# Reading a nanobody interface on a Prasinovirus adenosylmethionine decarboxylase

The starting design is a 122-residue nanobody modelled against adenosylmethionine decarboxylase from an unclassified Prasinovirus, possibly just one domain of it. It lies across two helical stretches, with CDR3 along one and part of its framework against the other.

Target sequence: MKHLIGLLEDCEIKTIQELDERMTRVAKFCEFTVVSQAFHQFEPFGATGVLVLAESHFSAHTYPEHRKVYLDVFCCSADFDPKKCAKIIEIIFGGKLEWQVVIR

Starting nanobody: QVQLVESGGGVVQAGGSLRLSCAASGSISRNSILAWYRQAPGNVRRLVAAIYNSDGKANYEDSVRGRFTISRDNAENTVSLQMNSLKPEDTAIYYCNVDSLKDRSPGGGQSWGQGTQVTVSS

Folding the sequences together gives this model.
Amino acid sequence: MKHLIGLLEDCEIKTIQELDERMTRVAKFCEFTVVSQAFHQFEPFGATGVLVLAESHFSAHTYPEHRKVYLDVFCCSADFDPKKCAKIIEIIFGGKLEWQVVIR
Amino acid sequence: QVQLVESGGGVVQAGGSLRLSCAASGSISRNSILAWYRQAPGNVRRLVAAIYNSDGKANYEDSVRGRFTISRDNAENTVSLQMNSLKPEDTAIYYCNVDSLKDRSPGGGQSWGQGTQVTVSS
């Protein structure tokens, strides 16, 4: 199973709305099936989100005061392409993604 | 569903400019993402640029950053792609896309144009 682990630099996401929009768009582009979701808004800003996938999960934690987002994508689909997913994350979220794949 | 019609494609010399326009019929929700994709011959369709209708933030694929500008005109209900300093590798069919985030299923809540050809000659 492939597990994409990443850190976005130069990415400022403050709210649940911003995070949800970006995570959802990445999931749709990668053809993930979202079955449920949970988000939490921090004060004064910052958010954590999880999309529960039929294929596993996609999570993100934003630290806008440092312009960073920590994320991971664990997907069991045979069609999952982590390199393609990483490029889409960079375009949809903005910033520059440092990422690696862990085989589990 | 929103209907999308692209225009502005054509043939241009390397170093030249083109402006693509995508006219939308119907209402585009505030939470939508508007985008341009391109597909070169023999390749898959790839995301080029995206703009968030909610806050106007725009993001770009690395090879076009600094040369292309995506913009949204709410009054005319259009999304545009200004393409400067064009290169032969920019040759592709360009597609306009609108994605409403209300439907989280792949393909759900998305509208696509039929595409407009851009050819950059050396």

Numbering is sequential along each chain, with no antibody scheme. The first target helix is heavily charged: the binder's Asp99 pairs with its Arg25 and Lys28, and the binder's Arg104 with its Asp20. The second offers Ile88 and Ile91, which the binder's framework Leu47 covers along with nearby target Phe29.

All structures and binding changes here come from computational prediction, and none is measured. Each mutant is made from the best design so far, the incumbent, and compared with it.

## K57R

My guess from the prediction is that K57R weakens binding severely. The binder's Lys57, in CDR2, sits near the like-charged target Arg22, and arginine keeps that charge on a bulkier group. The mutant has no reliable docked structure, so I can't say which contacts change.

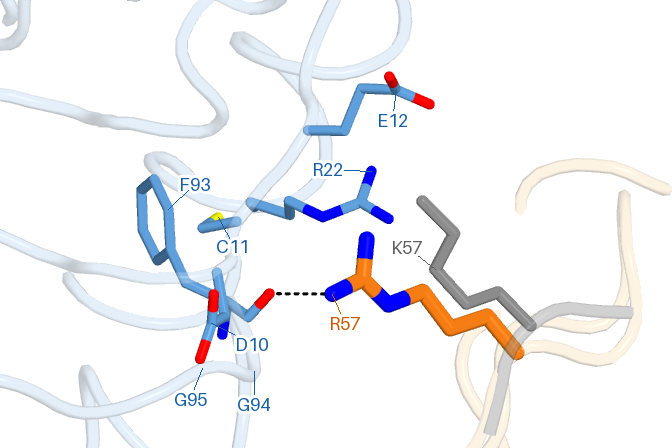
K57R is shown near target Glu12, Arg22 and Phe93, with the old side chain gray, the new one orange and target residues blue. In every panel, a dashed line is a polar contact in that particular model; a bond that most other predictions lack is treated as absent in the text.

## Y52K

For binding to the target, Y52K is predicted to be highly detrimental. The binder's Tyr52, also in CDR2, leans against target Arg22 and hydrogen-bonds to the backbone of target Ile92. The lysine mutant can't be placed with confidence. I suspect that adding a positive charge beside Arg22 is the trouble.

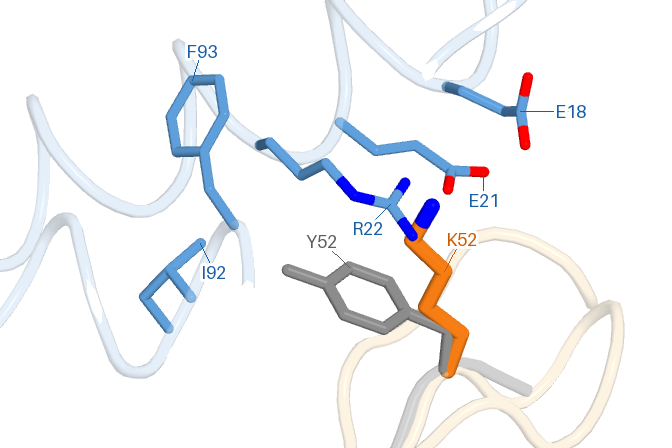
Y52K is overlaid on the earlier pose beside target Glu21, Arg22 and Ile92.

## K57E

Next is K57E, and the predicted call is much reduced binding. On paper, glutamate turns repulsion from target Arg22 into attraction, yet no dependable pose emerges. With arginine and glutamate both faring badly, that one charge pair doesn't explain the position. The starting design remains the incumbent.

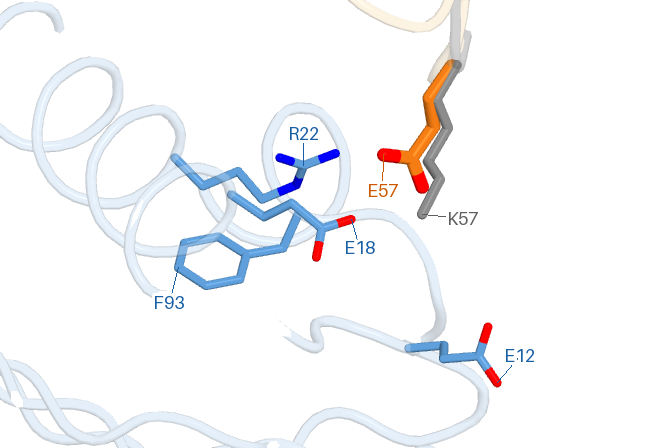
K57E is superimposed on the earlier pose near target Glu12, Glu18 and Arg22.

## N31P

N31P is worth a look, because it is predicted to improve binding. The binder's Asn31, in CDR1, only grazes target Glu21, whereas proline rests against it. Elsewhere, binder Asp55 gains a salt bridge to target Arg22, while binder Leu101 loses touch with target Thr24. Proline restricts the backbone, so it may hold the loop in a useful shape. This mutant becomes the incumbent.

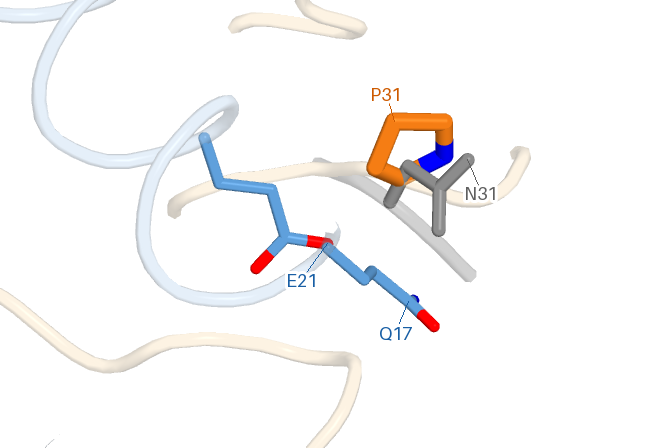
N31P is shown with target Gln17 and Glu21.

## R104L

I expect from the model that R104L weakens binding drastically. The binder's Arg104, in CDR3, forms a salt bridge with target Asp20, hydrogen-bonds to Thr24 and lies against Thr24, Val34 and Gln37. Leucine offers a greasy surface but neither charge nor side-chain hydrogen bonds, which probably explains why no convincing complex results.

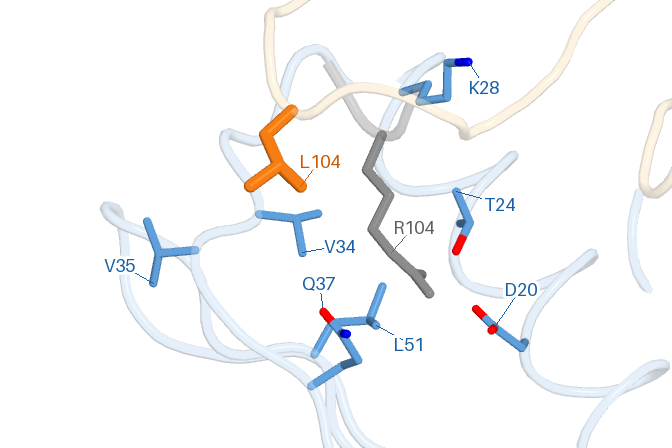
R104L is laid onto the earlier pose among target Asp20, Thr24, Val34 and Gln37.

## S54A

As far as predicted binding goes, S54A is very damaging. The binder's Ser54, in CDR2, hydrogen-bonds to target Glu21, and the alanine mutant leaves the docking uncertain. Since the substitution removes only a hydroxyl, I infer that this bond matters.

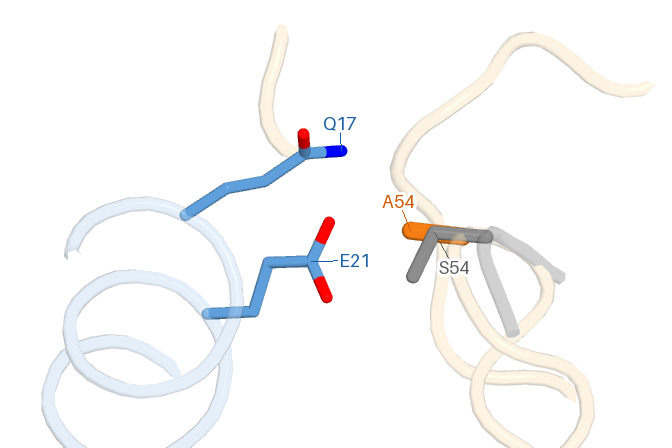
S54A is overlaid on the earlier pose near target Gln17 and Glu21.

## N59W

For N59W, the computed verdict is reduced binding. The binder's Asn59, in CDR2, hydrogen-bonds to the backbone of target Ile91 and Ile92. Tryptophan keeps the Ile91 bond and presses against that residue, but drops the Ile92 bond. Binder Leu47 also loses both isoleucines and binder Tyr52 loses its packing against Ile92, although binder Leu101 regains target Thr24. The big ring seems to push its neighbours off the helix.

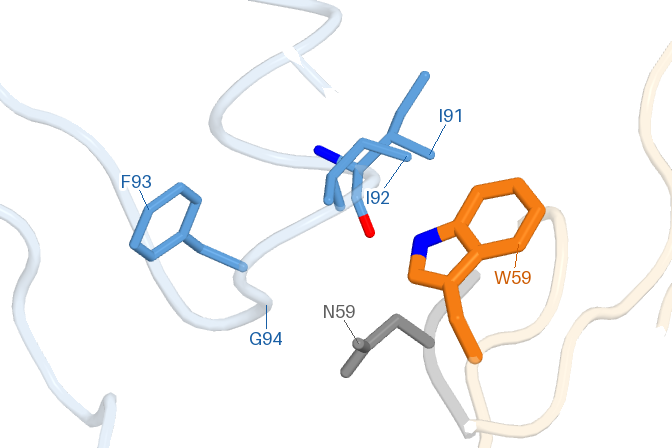
N59W is shown beside target Ile91, Ile92, Phe93 and Gly94.

## Q110D

Q110D merits attention because it is predicted to impair binding greatly. The binder's Gln110, in CDR3, hydrogen-bonds to target Arg25, and aspartate converts this to a salt bridge. Meanwhile binder Leu101 slips off Arg25 and binder Glu61 off target Ile91. Arg25 already has an acidic partner in binder Asp99, so another may disturb more than it adds.

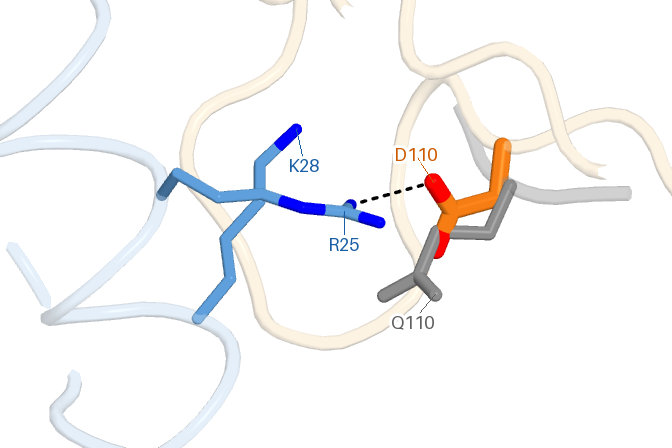
Q110D is shown with target Arg25 and Lys28.

## P106I

My reading of the prediction is that P106I weakens binding. The binder's Pro106, in CDR3, rests on Glu31 in a target loop. Isoleucine keeps that contact and reaches Phe32 too, while binder Leu101 picks up target Thr24. The added contacts don't explain the decline; perhaps CDR3 needs proline's rigidity.

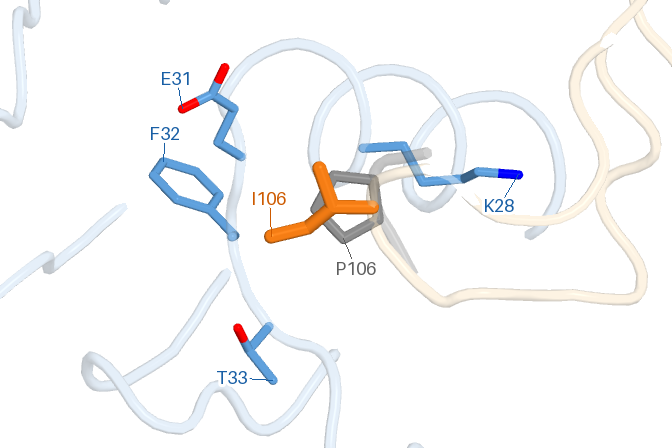
P106I is shown near target Lys28, Glu31, Phe32 and Thr33.

## L101F

For target binding, L101F is computed to be strongly detrimental. The binder's Leu101, in CDR3, lies against target Glu21 and Arg25, a helical turn apart. Phenylalanine keeps Glu21 but trades Arg25 for Thr24. A flat, rigid ring probably fits between these long side chains less well than a branched aliphatic group.

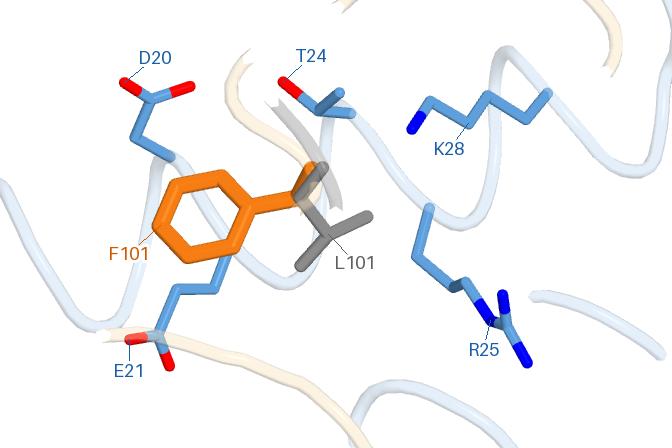
L101F is shown against target Glu21, Thr24 and Arg25.

## R104K

On to R104K, where the predicted call is essentially no change in binding. Lysine preserves the salt bridge to target Asp20, the hydrogen bond to Thr24 and the packing against Thr24 and Val34, and it hydrogen-bonds to Gln37. Elsewhere, binder Asn97 and Asp99 give up some contact with target Arg25, as does binder Tyr52 with target Ile92. Set beside the leucine result, this suggests the site wants a long, positive side chain. The incumbent keeps its arginine.

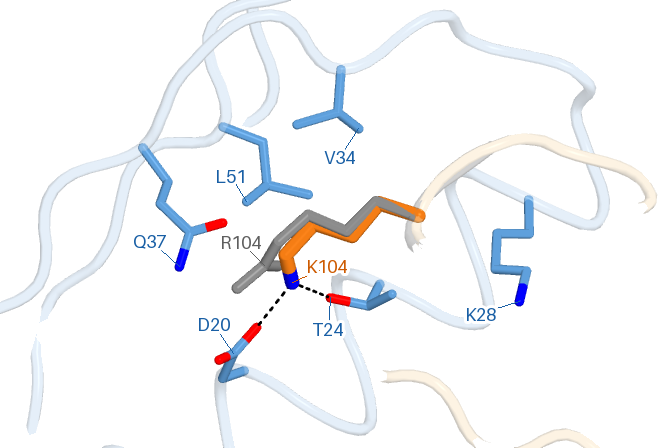
R104K is shown among target Asp20, Thr24, Val34 and Gln37.

## D55L

D55L is instructive because it is expected to impair binding badly. The binder's Asp55, in CDR2, pairs with target Arg22 while sitting near the like-charged Glu18. Leucine can make neither interaction, and the model finds no trustworthy arrangement. The salt bridge apparently outweighs the repulsion.

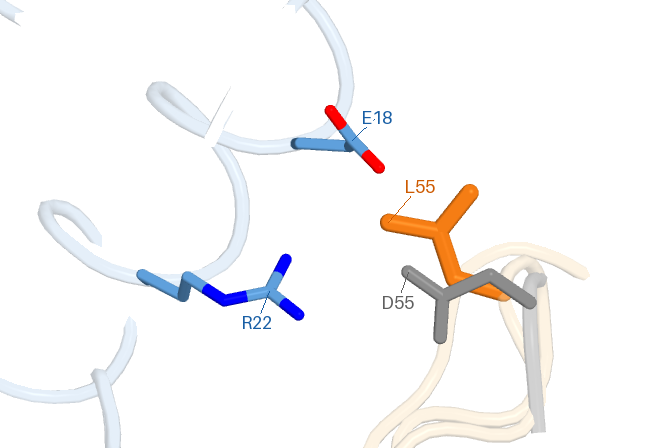
D55L is superimposed on the earlier pose beside target Glu18 and Arg22.

## I33D

Going by the prediction, my guess is that I33D weakens binding sharply. The binder's Ile33, in CDR1, sits against target Arg25. Aspartate keeps that contact and adds a salt bridge, but also crowds the like-charged target Glu21. Binder Asn53 and Ser54 gain backbone hydrogen bonds to Glu21, while binder Leu47 and Glu61 lose target Ile92 and Ile91 respectively. The binder may be shifting away from the hydrophobic helix.

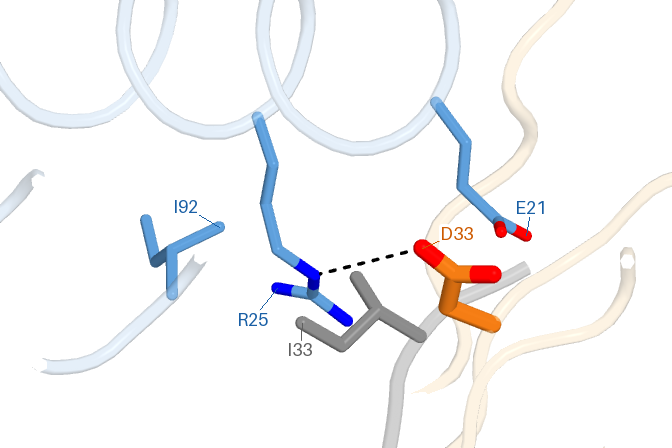
I33D is shown with target Glu21, Arg25 and Ile92.

## I33E

For binding, I33E is predicted to be very harmful. Glutamate also touches target Arg25 and forms a salt bridge with it, this time without the close approach to Glu21. Binder Leu47 again loses target Ile92, and binder Asn59 loses its bond to the target's Ile91 backbone. Repulsion from Glu21 therefore can't account for both acids; more likely, this spot needs a nonpolar side chain.

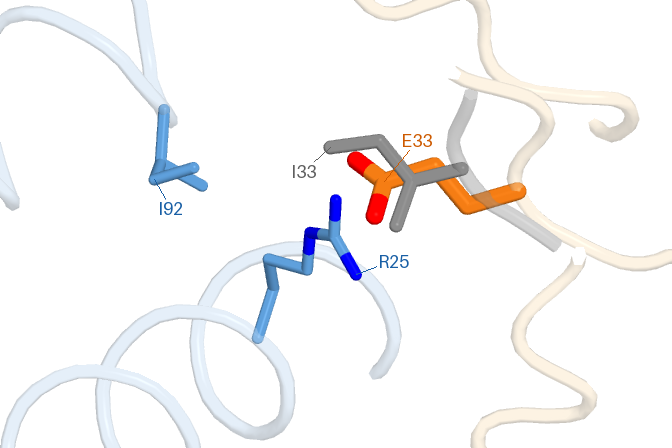
I33E is shown beside target Arg25 and Ile92.

## Y52S

With Y52S, the predicted call is enhanced binding. In the incumbent, Tyr52 touches target Glu21, Arg22 and Ile92 and bonds to the Ile92 backbone. Serine exchanges all this for a hydrogen bond to Glu21. Binder Leu47 and Asn59 lose their Ile92 contacts, but Asn59 reaches target Gly94, binder Leu101 regains target Thr24, and binder Lys57 is no longer close to target Arg22.

A small, neutral side chain may let CDR2 settle more comfortably, which the long, charged lysine would not allow. Y52S joins N31P in the incumbent.

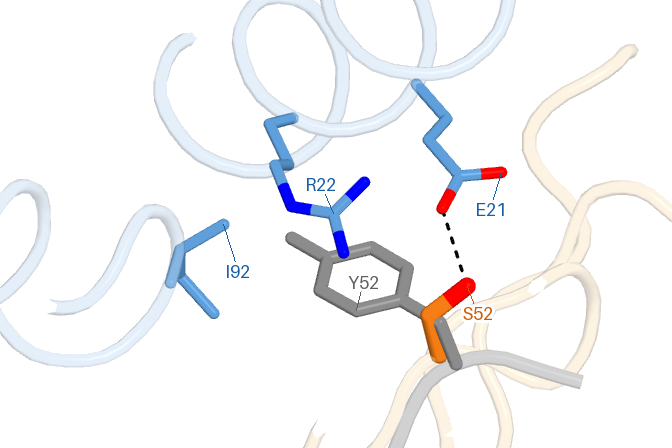
Y52S is shown with target Glu21, Arg22 and Ile92.

## S105T

S105T deserves a look, because it is predicted to impair binding heavily. The binder's Ser105, in CDR3, only brushes target Lys28, and threonine does the same, so the contacts offer no explanation. The branched side chain might strain the loop, but that is speculation.

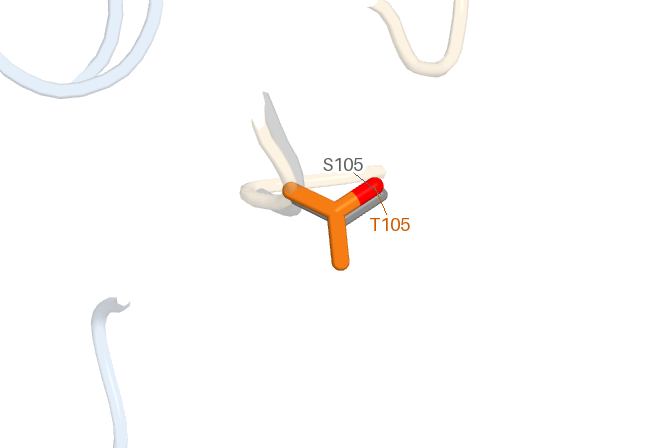
S105T is shown with no target residue near enough to be drawn.

## What this target wants

The best design is N31P/Y52S, with a confidently modelled interface and far better predicted binding than the start.

Final nanobody: QVQLVESGGGVVQAGGSLRLSCAASGSISRPSILAWYRQAPGNVRRLVAAISNSDGKANYEDSVRGRFTISRDNAENTVSLQMNSLKPEDTAIYYCNVDSLKDRSPGGGQSWGQGTQVTVSS

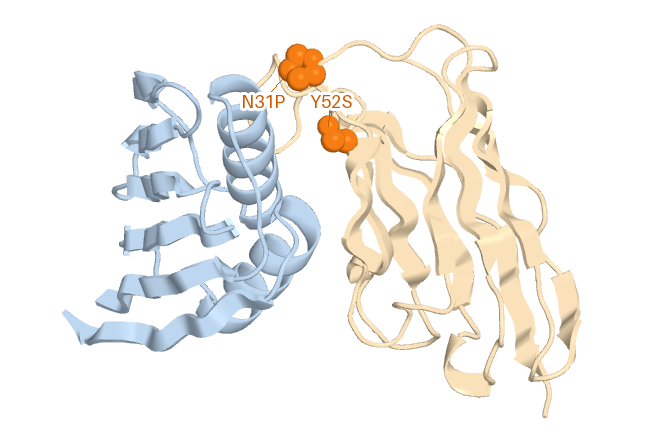
The final complex has the target in pale blue, the binder in pale orange and the substituted Pro31 and Ser52 side chains as orange spheres.

Along the charged helix, the predictions favor a long cation at binder position 104 for target Asp20, hydroxyls at 52 and 54 for Glu21, and aspartate at 55 for Arg22. They favor keeping binder Lys57, which in the final model pairs with target Glu18 and bonds to the Glu12 backbone. Binder Asp99 bridges target Arg25 and Lys28, though it was never varied.

Target Arg25 also appears to want aliphatic cover from binder Ile33 and Leu101. On the other helix, the models keep the untested binder Leu47 against target Ile88 and Ile91 and favor a compact Asn59 bonding to the backbone. Prolines at binder positions 31 and 106 and serine at 105 are preferred, possibly for loop shape.

The predictions argue against extra acids around target Arg25, lysine at binder position 52, large rings at 59 or 101, and nonpolar replacements at 54, 55 or 104. Above all, they favor preserving the fit across both helices over gaining any single salt bridge.